Client: The target is ATP synthase epsilon chain 2 from Ralstonia nicotianae: MPLLTVDVVTAEERLYQGTAKFVVVPGTEGELGILPGHEPLLTRLRPGTVRVTLENDDEVILFVAGGFAHILPQEVILLADTAVRARDLDEAKAQQARKAAEELLQNSRSKIDYARAQAELAEAVAQLAAIERARRRRR

The starting nanobody, numbered sequentially rather than by an antibody scheme, is: EVQLVESGGGLVQPGRSLTLSCAASGFTISSYLMGWYRQAPGKQRELVAAISGSSTMYADSVKGRFTISRDNAKNSIYLQMNSLRPEDTALYYCAAYSASKGARYWGQGTQVTVSS

Predicted complex (target, then binder):
Amino acid sequence: MPLLTVDVVTAEERLYQGTAKFVVVPGTEGELGILPGHEPLLTRLRPGTVRVTLENDDEVILFVAGGFAHILPQEVILLADTAVRARDLDEAKAQQARKAAEELLQNSRSKIDYARAQAELAEAVAQLAAIERARRRRR
Amino acid sequence: EVQLVESGGGLVQPGRSLTLSCAASGFTISSYLMGWYRQAPGKQRELVAAISGSSTMYADSVKGRFTISRDNAKNSIYLQMNSLRPEDTALYYCAAYSASKGARYWGQGTQVTVSS
């Protein structure tokens, strides 16, 4: 079975390295599913969940806050602005961040404040989604 | 033995242009994902532009103003920066990355300051 070499890095560290039979990344134009043999592609990522399906069908779930994906026929590199394995995310902190962002949206009176609050909300929601996905796959 | 050396930074007025260069030694850039990052004071390092083969990608904040390019014969990449703004002020780093080789290299950076 053909496999992909997968590398998820930020400017500061490598968060994940391994092999996979399938990777889903949060592209800005929609989710992108990547199998071995995929045409070369360099694309932008939005905040969201990365799913890495291993040869044994186990899943590794990561949150990325944005960045770029470099896709080649036998490898995928994610250059993330920020990335965290879903199992390392703190659900209570993510719920607090979501609630704080929702309060900022209710009170925002400027375009800059509103846009910042929307970005914070999108990140918190994406973190909560990654946590939920990891729970459904790993009881 | 591996080095990435940036040059071309400096002090410029808003609206002007600069070209940054990054010369690589100890490896051949043609098989790497090459990129420019920048770090403004008090901020995280952010990806500005990347190039692999003929594919390029830009951060939204620089799209239309900056152009990344490569010269395989000189083992170098460049960043043409047009219509510079004060918010482009940062230390600019060259980076190279290959998943198959497990390699990630950084330069030491070149300062760009845009001010009146």

Consultant: All structures and binding outcomes here are computed predictions, not measurements.

Client: If we introduce Arg104→Lys in the binder's CDR3, should we expect an improvement?

Consultant: No, expect no meaningful change. Arginine hydrogen-bonds to the backbone of target Thr10 and Ala11, and lysine to that of Thr10 and Glu13. One long, positive donor apparently substitutes for the other. The starting design remains the current lead.

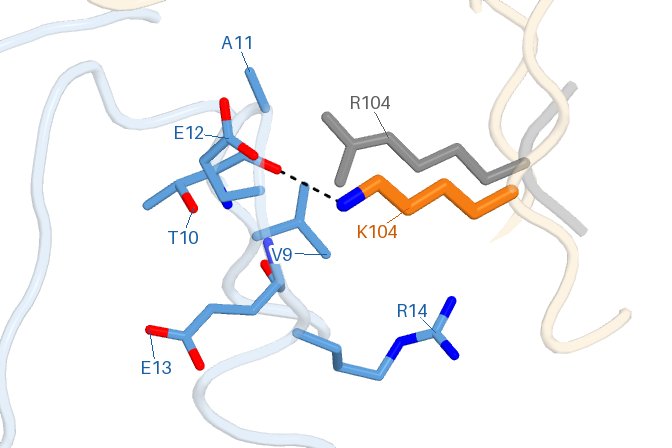
Arg104→Lys beside target Thr10, Ala11 and Glu13, with the old side chain gray, the new one orange and target residues blue. The close-ups each come from a single predicted structure, whose polar contacts are dashed; the description keeps to bonds found in a majority of the models.

Client: Summarise the binding consequence of Met57→Glu in CDR2.

Consultant: Predicted binding is enhanced, and this mutant becomes the current lead. Both side chains lie against target Leu42, Thr43, Arg44 and Phe68. Glutamate plausibly keeps methionine's reach while bringing negative charge near Arg44.

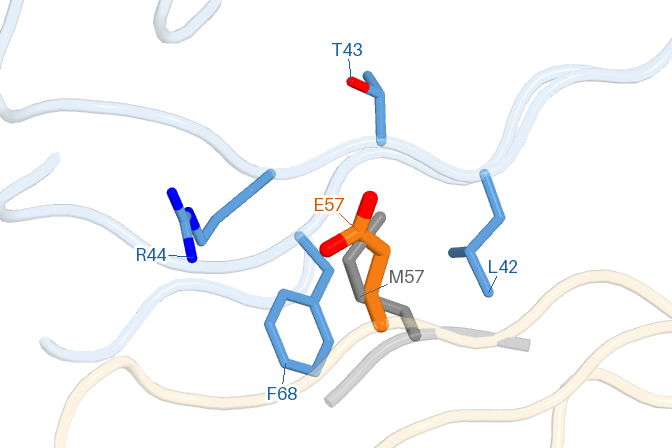
Met57→Glu with target Leu42, Thr43, Arg44 and Phe68.

Client: Evaluate Glu57→Asp against the current lead.

Consultant: It probably underperforms by a wide margin. Aspartate keeps target Leu42 and Phe68 and hydrogen-bonds to the Arg44 backbone, but loses the packing against Thr43 and Arg44. New contacts elsewhere, including a salt bridge from binder Arg45 to target Glu12, do not compensate. Charge without sufficient length seems inadequate.

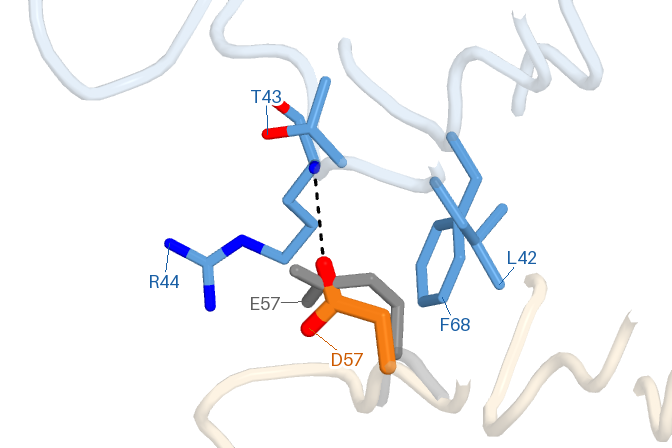
Glu57→Asp with target Leu42, Thr43, Arg44 and Phe68.

Client: Could Glu57→Ile cost the binder some of its grip?

Consultant: Yes, the modelled grip loosens. Isoleucine touches the same target residues, but binder Leu47 loses target Leu79, and binder Ala50 loses Phe68. A branched, uncharged side chain may suit the surroundings of Arg44 less well.

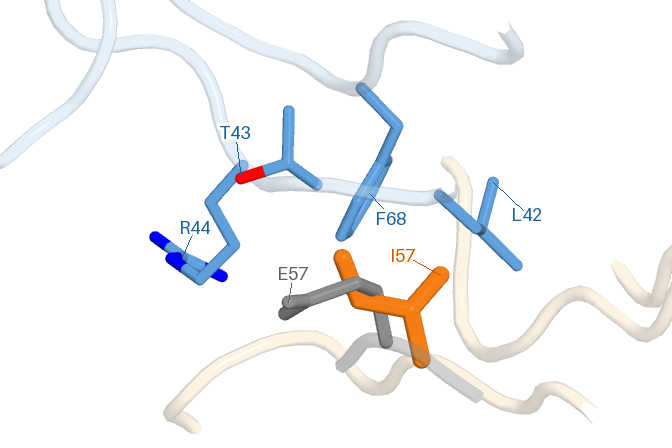
Glu57→Ile with target Leu42, Thr43, Arg44 and Phe68.

Client: Does Glu57→Phe + Tyr97→Asn + Arg104→Ala cost us anything?

Consultant: Yes, predicted binding falls sharply. In the current lead, CDR3's Tyr97 rests on target Val9 and Leu79, while Arg104 bonds to the backbone of Thr10, Ala11 and Glu13. The mutant cannot be placed reliably on the target, so its contacts are unknown, and no single replacement takes the blame.

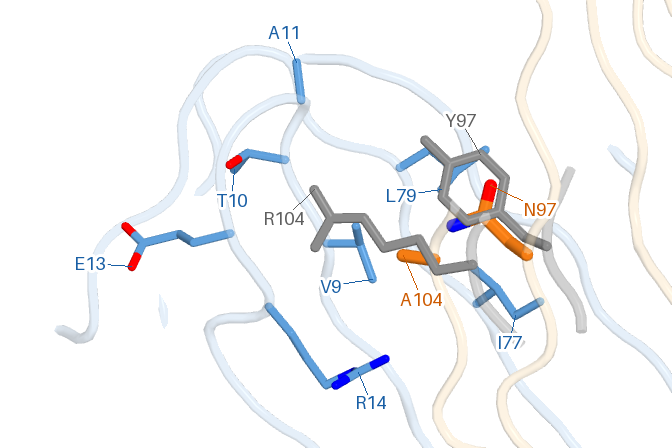
Arg104→Ala and Tyr97→Asn with target Val9, Thr10, Ala11, Glu13 and Leu79.

Client: Should we expect Glu57→Phe + Tyr97→Asn + Gly102→Ser to improve the binder?

Consultant: No, expect a decline. Phe57 keeps glutamate's neighbours and Ser102 in CDR3 adds a hydrogen bond to target Gln17, but Asn97 only grazes Val9, Ile77 and Leu79. Uncovering that hydrophobic patch may hurt, as may losing glutamate's charge; the effects are not separated.

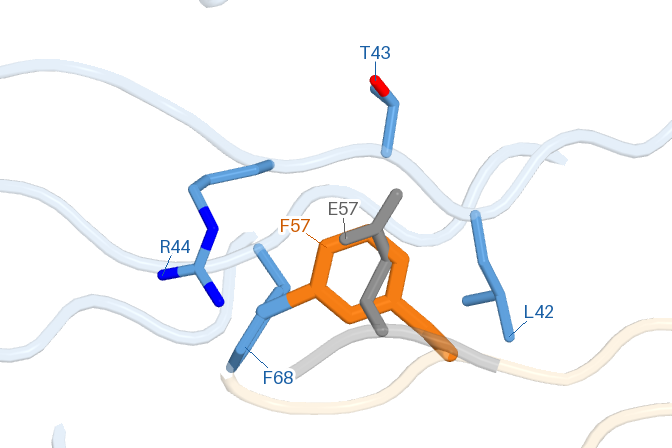
Glu57→Phe with target Leu42, Thr43, Arg44 and Phe68.

Client: What is the binding consequence of Ser55→Leu in CDR2?

Consultant: Enhanced binding is predicted, so Leu55 joins Glu57 in the current lead. Serine touches only target Leu42, whereas leucine spans Pro40, Leu41 and Leu42, probably burying more nonpolar surface. Hydrogen bonds shift too: binder Glu57 gains one to the Arg44 backbone and Tyr97 to Asp7, while those to target Glu75 and Glu13 drop away.

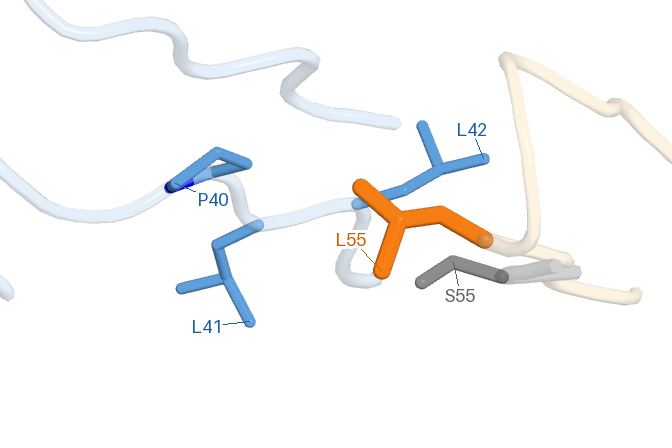
Ser55→Leu with target Pro40, Leu41 and Leu42.

Client: How does Lys101→Arg in CDR3 compare with the current lead?

Consultant: It probably matches it, and is not adopted here. Neither side chain makes lasting contact with the target, and the charge stays positive.

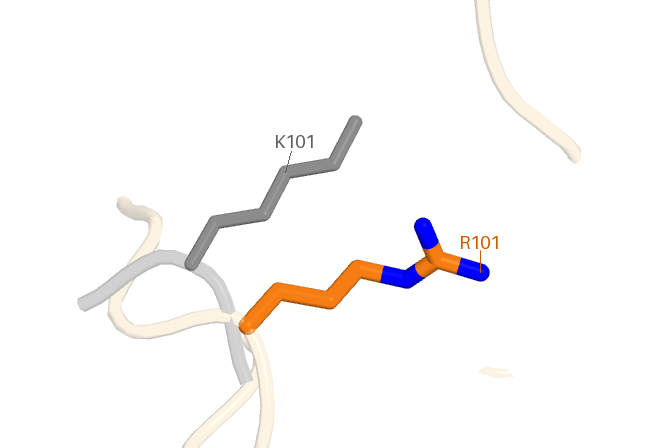
Lys101→Arg, with no target residue close enough to draw.

Client: Could Glu57→Trp weaken the grip?

Consultant: Yes, the predicted grip loosens greatly. Tryptophan still meets target Leu42, Arg44 and Phe68, but loses Thr43 and the bond to the Arg44 backbone. Binder Leu33, Arg45 and Leu47 also lose contacts as others form, suggesting that the bulky ring disturbs the wider fit.

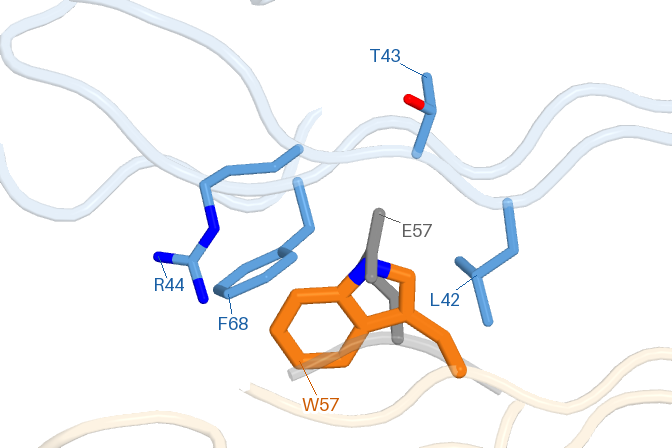
Glu57→Trp with target Leu42, Thr43, Arg44 and Phe68.

Client: Does Ala99→His in CDR3 cost any binding?

Consultant: No cost; computed binding holds, and the current lead stays. Alanine touches target Ile77, while histidine also hydrogen-bonds to Thr5, Asp7 and Glu75. These extra bonds may only repay the cost of stripping water from polar groups.

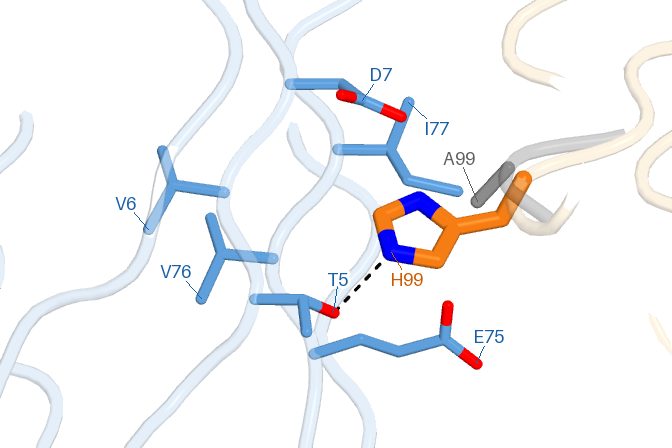
Ala99→His with target Thr5, Asp7, Glu75 and Ile77.

Client: If we introduce Leu55→Trp + Gly102→Trp + Arg104→Ala, should the binder improve?

Consultant: No, expect a steep decline. The mutant gives up the leucine covering target Pro40 to Leu42 and the arginine contacting Val9 and Thr10, but no dependable complex emerges to explain the result. Both mutants with Ala104 fare very poorly, though neither isolates that replacement.

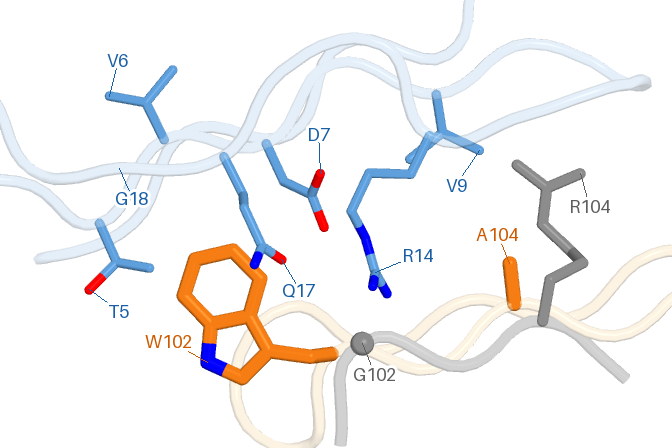
Gly102→Trp and Arg104→Ala with target Asp7, Val9, Arg14 and Gln17.

Client: Summarise what Leu55→Phe does to binding.

Consultant: Predicted binding is reduced. The ring covers the same target stretch, Pro40 to Leu42, but binder Glu57 loses its bond to the Arg44 backbone, and binder Leu33 trades Ile77 for Leu42. Leucine's shape seems to matter as well as its hydrophobicity.

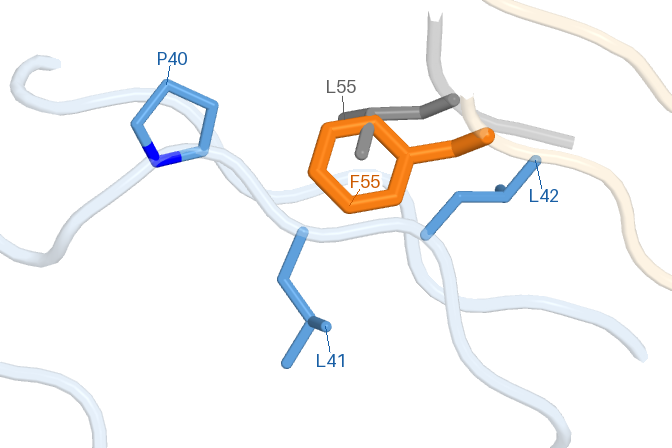
Leu55→Phe with target Pro40, Leu41 and Leu42.

Client: Evaluate Glu57→Ser against the current lead.

Consultant: It probably underperforms. Serine retains target Leu42 and Phe68 but no longer reaches Thr43 or Arg44, which again suggests that length matters here.

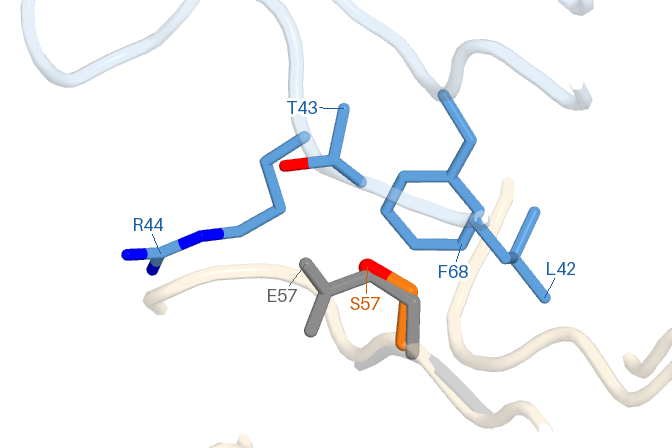
Glu57→Ser with target Leu42, Thr43, Arg44 and Phe68.

Client: Could Tyr97→His + Lys101→Arg + Gly102→Asn cost some grip?

Consultant: No, the modelled grip tightens, and all three enter the current lead. Like tyrosine, His97 hydrogen-bonds to target Asp7 and sits against Val9 and Ile77. Asn102 bonds to Arg14 and Gln17, where glycine merely brushes Arg14, and Arg101 has no steady partner. Binder Ala99 also gains a backbone bond to target Glu75. The credit belongs to the combination.

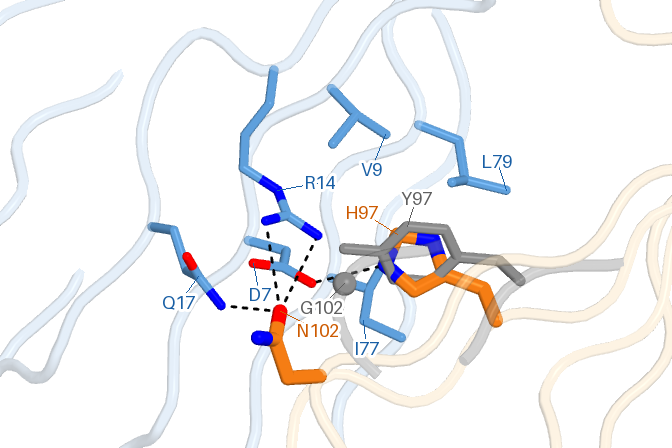
Tyr97→His and Gly102→Asn with target Asp7, Val9, Arg14, Gln17 and Ile77.

Client: Does Ala99→Ser cost us anything?

Consultant: Yes, some predicted binding is lost. Serine keeps alanine's packing and adds a hydrogen bond to target Asp7, but its backbone bond to Glu75 disappears, as does a bond from binder Ser100 to Glu75. The hydroxyl may nudge the loop out of position; size alone is an unlikely cause, since histidine is tolerated in an earlier lead.

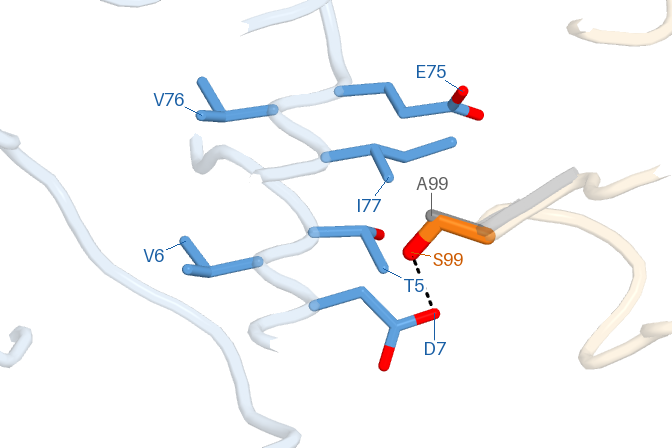
Ala99→Ser with target Asp7, Glu75 and Ile77.

Client: Should we expect improvement from Ser31→Lys + Ser54→Asp + Asn102→Gly?

Consultant: No, expect no meaningful change, so the current lead stands. Positions 31 in CDR1 and 54 in CDR2 have no steady target contact before or after. Glycine gives up the bonds to target Arg14 and Gln17, which suggests they are dispensable, unless the other replacements compensate.

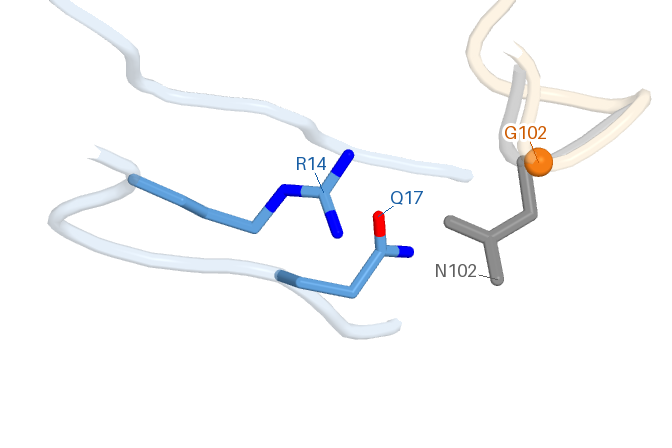
Asn102→Gly with target Arg14 and Gln17.

Client: Summarise the binding consequence of His97→Met.

Consultant: Reduced binding is predicted. Methionine touches target Leu79 instead of Asp7, Val9 and Ile77, and the Asp7 hydrogen bond goes. A ring with a polar group seems better suited to this spot, where an acid borders hydrophobic residues.

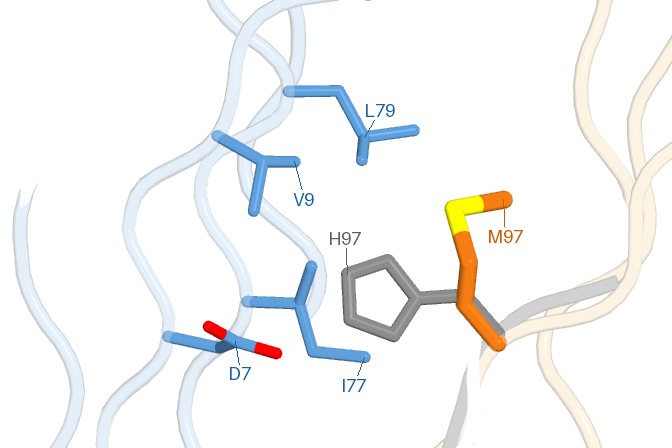
His97→Met with target Asp7, Val9, Ile77 and Leu79.

Client: Which design is best overall?

Consultant: The one carrying Ser55→Leu + Met57→Glu + Tyr97→His + Lys101→Arg + Gly102→Asn. It is predicted to bind far better than the start, with a confidently modelled interface.

Its sequence is: EVQLVESGGGLVQPGRSLTLSCAASGFTISSYLMGWYRQAPGKQRELVAAISGSLTEYADSVKGRFTISRDNAKNSIYLQMNSLRPEDTALYYCAAHSASRNARYWGQGTQVTVSS

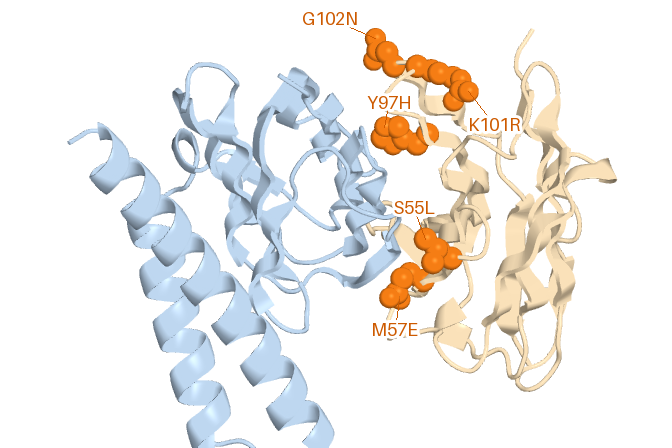
The final complex, with the target pale blue, the binder pale orange and side chains that differ from the start as orange spheres.

Client: What does this target want from a binder?

Consultant: In CDR2, the predictions favor leucine at 55, covering target Pro40 to Leu42, and glutamate at 57, long enough to reach Thr43 and Arg44. Each is supported by a single replacement. In CDR3, they favor a polar ring at 97 that meets Asp7, Val9 and Ile77, though histidine's advantage over tyrosine is never isolated. Alanine suffices at 99, and arginine or lysine at 104 can bond to the target backbone around Thr10. Positions 101 and 102 appear less demanding.

Around these, binder Leu33 and Leu47 cover the target's strands, Ser52 bonds to target His70, and Asp60 forms a salt bridge with target Arg44, though no mutant tests their importance.

The predictions argue against short, branched or bulky aromatic side chains at 57, phenylalanine at 55, methionine at 97 and serine at 99, and more tentatively against alanine at 104. They also caution against trusting added hydrogen bonds alone, which here often bring no expected gain in binding.